# Stepwise mutation of a nanobody against a CBS domain-containing protein

The target is a CBS domain-containing protein.

Target sequence: MEDVFVARLMSTTLHTVTPDTLVEDAAQLILDNNISSVIVVDEDNRLEGILTTTDFVDIVAKSQPKAQTTVERYMTTDVITAGAQDSILSVAESMTEHGFHHMPVVDEEEGVIGMIATSDLAAYLSQTGQLARS

Starting nanobody, numbered sequentially rather than by an antibody scheme: EVQLVESGGGVVQPGRSLRLSCAASGFTISDYIMHWVRQAPGKGLEWIGNIIVTGLTFNNPSLKSLVTISRDDSTNTLYLQMNSLRAEDTAIYYCARPDIPGRSGDLPYWGKGTLVTVSS

All structures and binding outcomes here are predicted by computation, not measured.

1. The first round, I33→F/L107→G, is predicted to impair binding severely. In the starting binder, I33 of CDR1 rests against target T12, and L107 of CDR3 against target R8. The variant cannot be placed on the target with confidence, so its contacts are unknown. A bulky ring at 33 or a missing side chain at 107 could be responsible. The start remains the running best.

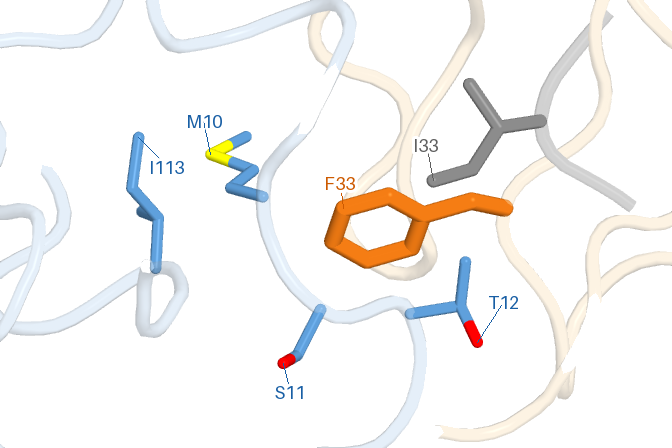
I33→F near target M10, S11, T12 and I113, with the old side chain gray, the new one orange and target residues blue. Each close-up shows one of several predicted models, with close polar atoms joined by dashes; the text counts only contacts that most of the models share.

2. R103→Y/D106→V is predicted to improve binding. In CDR3, Y103 keeps the arginine's contact with target S11 but gives up its salt bridge to D120. V106 lies against target Q127, as the aspartate does, and also reaches A123. A nonpolar side chain may suit that helical surface better than a carboxylate, although neither mutation can be credited alone. Both are carried forward.

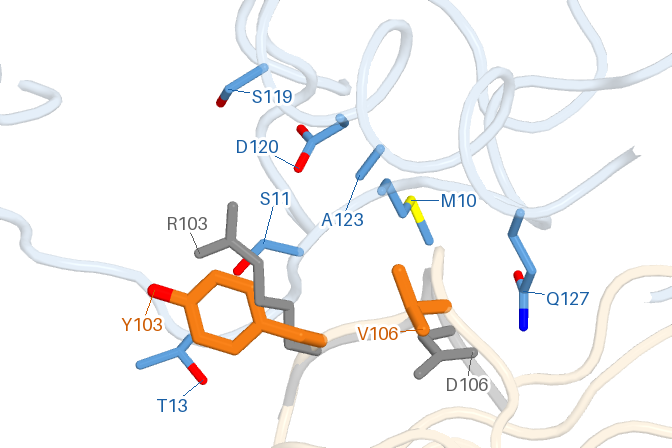
R103→Y/D106→V with target residues including S11, D120, A123 and Q127.

3. The H35→Q variant is expected to be a weaker binder. The CDR1 histidine packs against target R8, whereas glutamine only grazes it. Binder S104 gains hydrogen bonds to target R8 and L9, but these apparently do not make up for losing the flat ring beside the arginine. H35 stays.

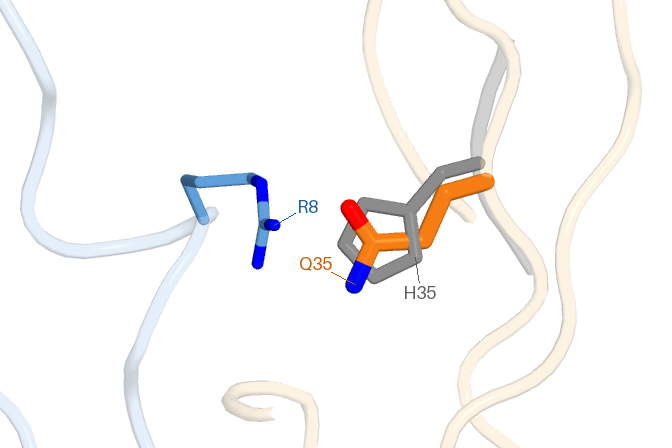
H35→Q beside target R8.

4. With I52→Q, the nanobody is expected to be a much weaker binder. Either side chain at this CDR2 position contacts target T12. Elsewhere, binder G102 gains a hydrogen bond to target T13, while binder S104 loses its backbone pairing with target M10. A flexible, polar amide may fit poorly where a compact hydrocarbon sits, though the contacts do not account for so large an effect. I52 is retained.

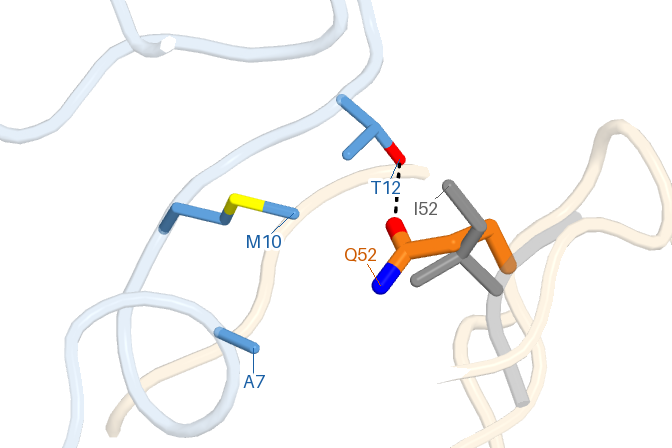
I52→Q with target A7, M10 and T12.

5. I52→T/V106→I is predicted to impair binding. The smaller threonine scarcely reaches target T12, and I106 keeps the valine's contact with target Q127 but not with A123. The backbone of binder P101 also loses its hydrogen bond to target T13. Packing thins at both mutated sites, so either could be at fault, and neither mutation is kept.

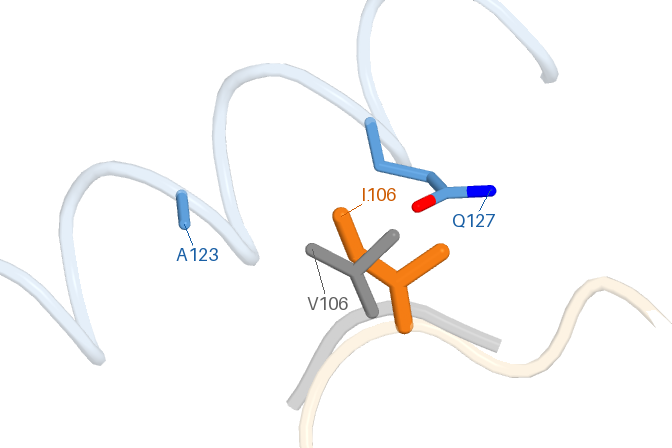
V106→I beside target A123 and Q127.

6. G102→L is predicted to leave binding about the same. Leucine preserves the hydrogen bonds from this stretch of CDR3 backbone to target T12 and adds packing against T13, while binder P101 loses its bond to that same T13. The gain and loss may offset each other. The running best keeps glycine.

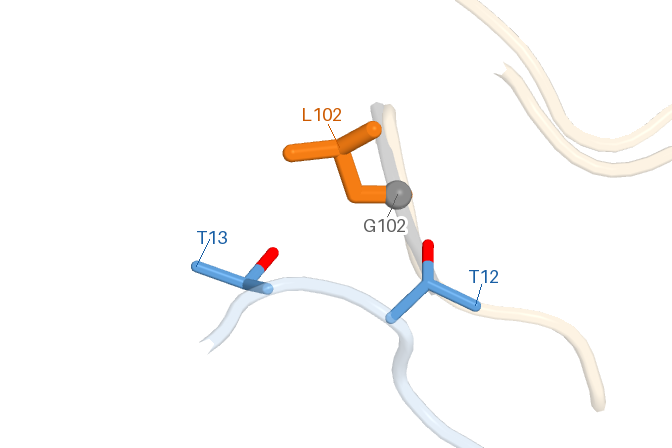
G102→L beside target T12 and T13.

7. The G105→A variant is expected to be a stronger binder. The glycine's backbone hydrogen bond to target R8 gives way to alanine packing against target D120. Neighboring CDR3 residues change partners: G102 trades a hydrogen bond to target T12 for one to S11, and S104 trades its backbone pairing with target M10 for a bond to R8. The methyl group plausibly fills a small space and restricts a flexible loop. This becomes the running best.

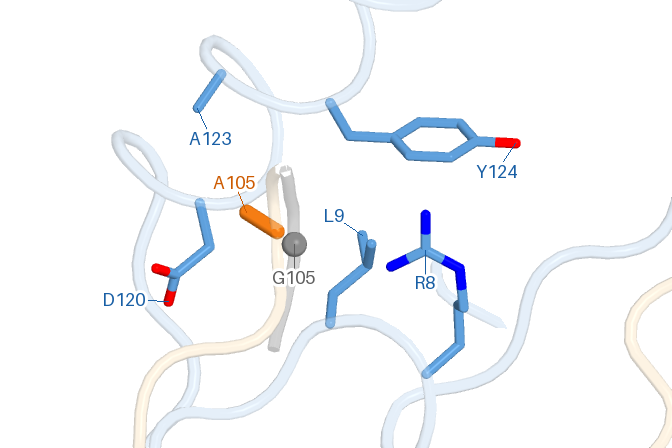
G105→A among target R8, L9, D120, A123 and Y124.

8. P101→A is predicted to impair binding. The proline's backbone hydrogen-bonds to target T13, but alanine has no lasting contact. Binder G102 loses its bonds to target S11 and T12, and binder S104 its bond to target R8, although binder Y103 gains packing against target S119, D120 and A123. Such widespread changes suggest that the rigid proline ring shapes CDR3. P101 stays.

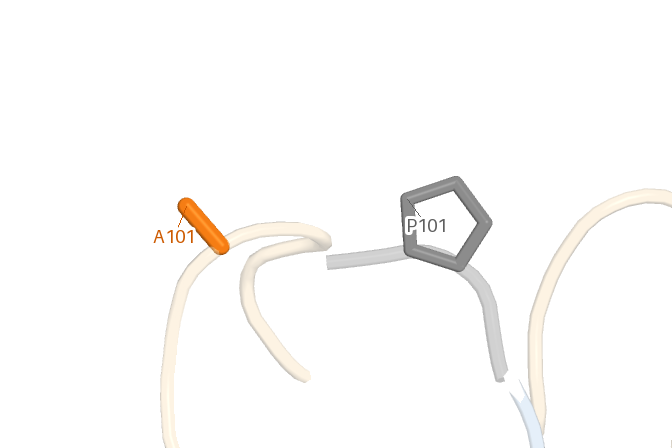
P101→A, with the old binder superimposed on the new pose and no target residue near enough to draw.

9. With Y103→N, the nanobody is expected to be an about equally strong binder. Tyrosine's packing against target S11 is replaced by a hydrogen bond to D120, and contact with target A123 passes from binder V106 to A105. Binder P101 loses its bond to target T13, and binder S104 its packing against target L9. These exchanges appear to balance, and the running best retains Y103.

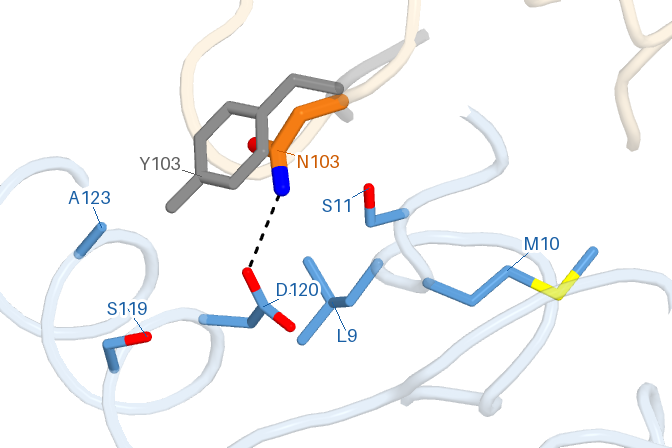
Y103→N with target residues including L9, S11, D120 and A123.

10. V53→E is predicted to improve binding. Valine at this CDR2 position makes no consistent contact with the target, whereas glutamate hydrogen-bonds to target T12. The longer, polar side chain probably helps by adding an interaction while leaving the others in place. E53 joins the running best.

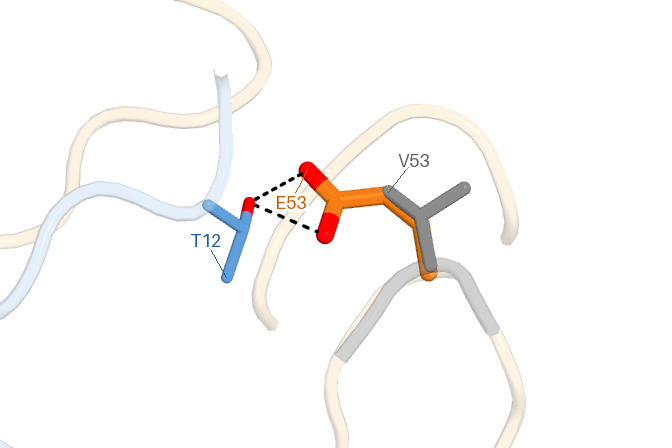
V53→E beside target T12.

11. The G102→I variant is expected to be a far weaker binder. Isoleucine keeps the backbone pairing with target T12 and touches T13, but loses the glycine's hydrogen bond to target S11. Leucine is tolerated in round 6, so bulk alone is an unlikely explanation. Branching next to the backbone may strain the loop, or the mutations adopted since then may make the site less forgiving. G102 remains.

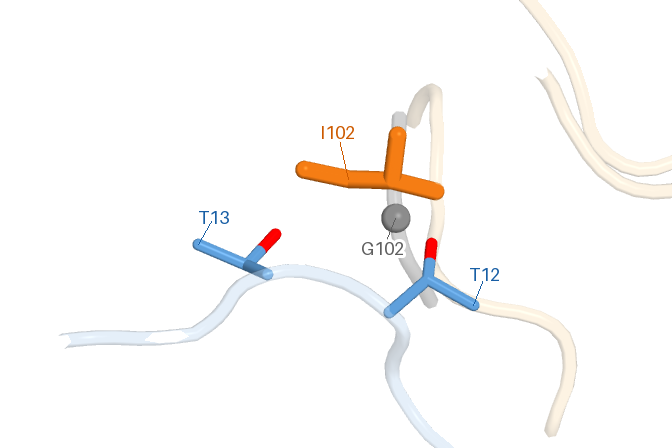
G102→I beside target T12 and T13.

12. E53→D/A105→K is predicted to impair binding. Aspartate preserves the hydrogen bond to target T12. Lysine keeps the packing against target D120, forms a salt bridge with it and reaches A123. However, binder G102 and L107 lose their hydrogen bonds to target S11 and Q127, respectively, and binder S104 leaves target L9. The long lysine may displace CDR3, but its effect cannot be separated from that of the shorter acid. Both mutations are dropped.

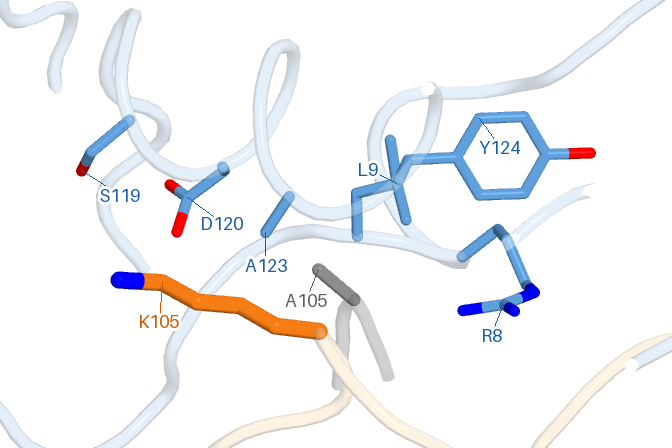
A105→K with target residues including L9, D120 and A123.

13. With I52→Y, the design is expected to be a weaker binder. Tyrosine still contacts target T12, and adds packing against M10 and a hydrogen bond to the A7 backbone. In return, binder I33 loses contact with target T12, and binder G102 loses its bond to target S11. The large ring seems to make its contacts at the expense of neighboring loops. Isoleucine stays.

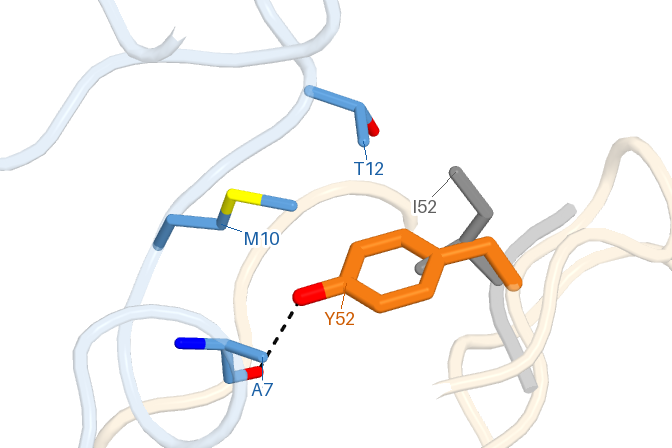
I52→Y with target A7, M10 and T12.

14. S104→D/P108→L is predicted to impair binding greatly. Like serine, D104 bonds through its backbone to target R8 and rests against L9. P108 only brushes target Q127, and leucine makes no persistent contact. These small differences do not explain the outcome. Partial burial of a charge or loss of proline's restraint on CDR3 might contribute. The running best is unchanged.

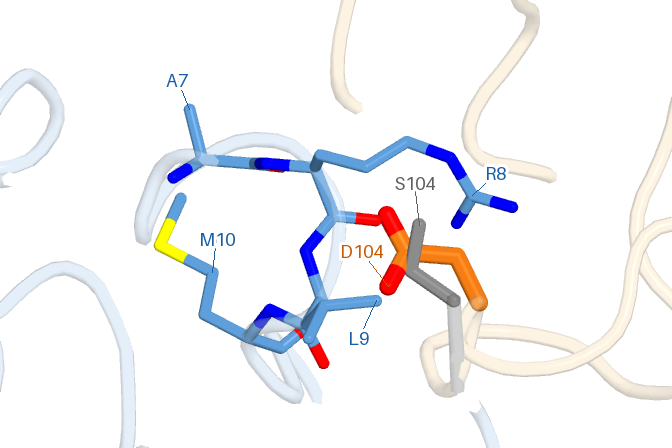
S104→D alongside target A7, R8, L9 and M10.

15. The S104→R variant is expected to be a much weaker binder. Arginine keeps contact with target L9, spreads across M10, S11 and D120, and forms a salt bridge with D120. Position 104 loses its backbone hydrogen bond to target R8, while binder A105 gains one. The site probably suits a small residue, with the extra contacts failing to repay the cost of accommodating a large, charged one. S104 is kept.

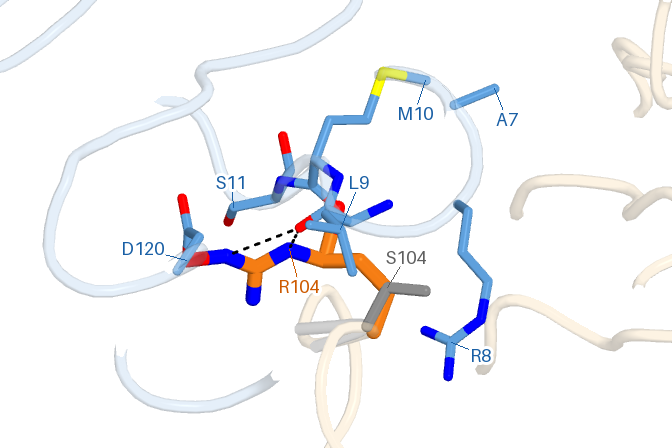
S104→R with target residues including R8, L9, M10, S11 and D120.

16. G102→S/S104→P is predicted to impair binding. S102 retains the backbone pairing with target T12 and adds packing and hydrogen bonds with T12 and T13, but lacks the bond to S11. P104 preserves the contacts with target R8 and L9 and also touches M10. The lost bond or an altered loop shape may outweigh these gains, though this round isolates neither mutation. Neither is carried forward.

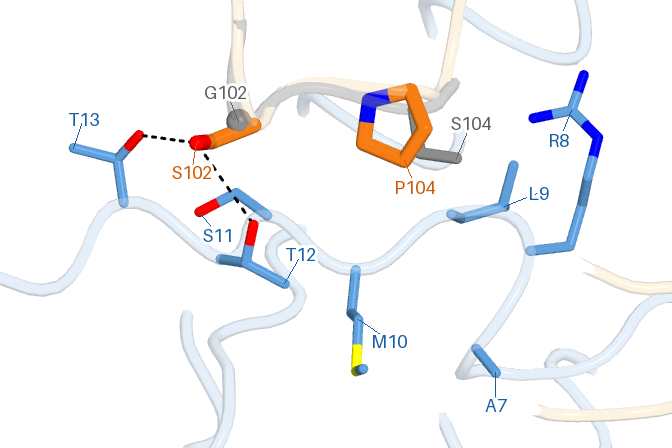
G102→S/S104→P along target residues A7 through T13.

17. With H35→D/N50→F, the nanobody is expected to be a far weaker binder. D35 replaces the histidine's packing against target R8 with a salt bridge. In CDR2, F50 exchanges the asparagine's hydrogen bond to the target A7 backbone for packing against F5, A7 and R8. The binder shifts: its framework W47 leaves target A7 and R8, its I33 moves from target T12 to R8, and its T54 and L56 meet target T12 and I113, respectively. The phenyl ring may crowd this region, but replacing H35 is also unfavorable in round 3. Both mutations are set aside.

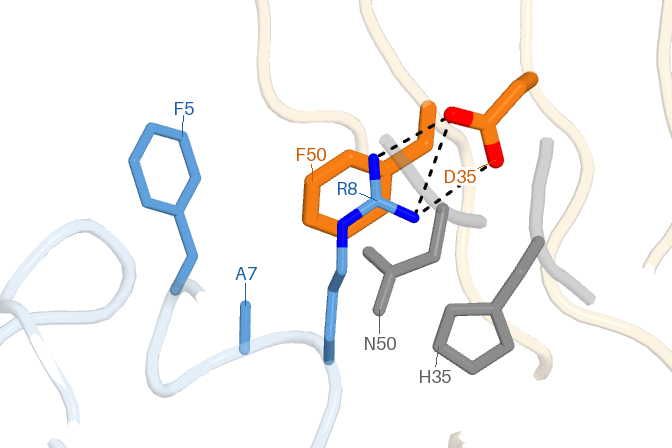
H35→D/N50→F with target F5, A7 and R8.

The best design overall is the round 10 variant, which carries V53→E/R103→Y/G105→A/D106→V. It is expected to be a much stronger binder than the start, and its interface is modelled with confidence.

Final sequence: EVQLVESGGGVVQPGRSLRLSCAASGFTISDYIMHWVRQAPGKGLEWIGNIIETGLTFNNPSLKSLVTISRDDSTNTLYLQMNSLRAEDTAIYYCARPDIPGYSAVLPYWGKGTLVTVSS

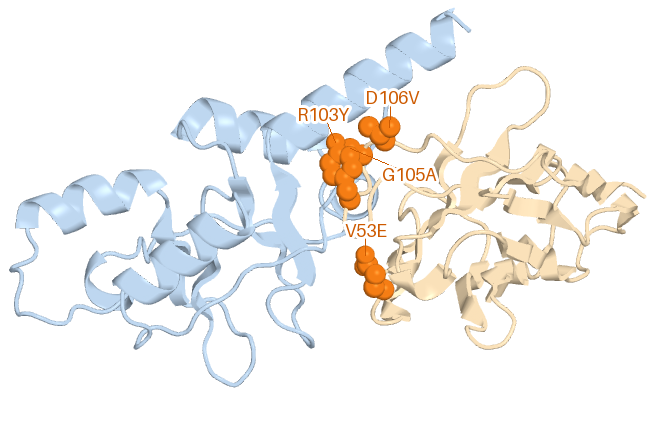
The final complex, with the target pale blue, the binder pale orange and the side chains that differ from the start as orange spheres.

The predictions favor a binder that closely follows the target segment from F5 to T12. Binder W47, F58, N60 and P61 supply packing around target F5, A7 and M10, although no round varies them, and binder N50 offers a polar side chain to the target A7 backbone. Binder H35 and L107 lie against target R8, with histidine preferred to glutamine at 35. Around target T12, the favored binder combines aliphatic I33 and I52 with a hydrogen-bonding glutamate at 53.

In CDR3, the predictions favor proline at 101, glycine at 102 and serine at 104, which appear to position the backbone for hydrogen bonding. Small nonpolar residues at 105 and 106 face target D120 and A123, while binder position 103 accepts tyrosine or asparagine. The predictions disfavor polar or bulky replacements at 52, isoleucine at 102 and large or charged residues at 104. They also give no reason to pursue salt bridges to target R8 or D120, since every variant that adds one loses other contacts and is expected to be a weaker binder.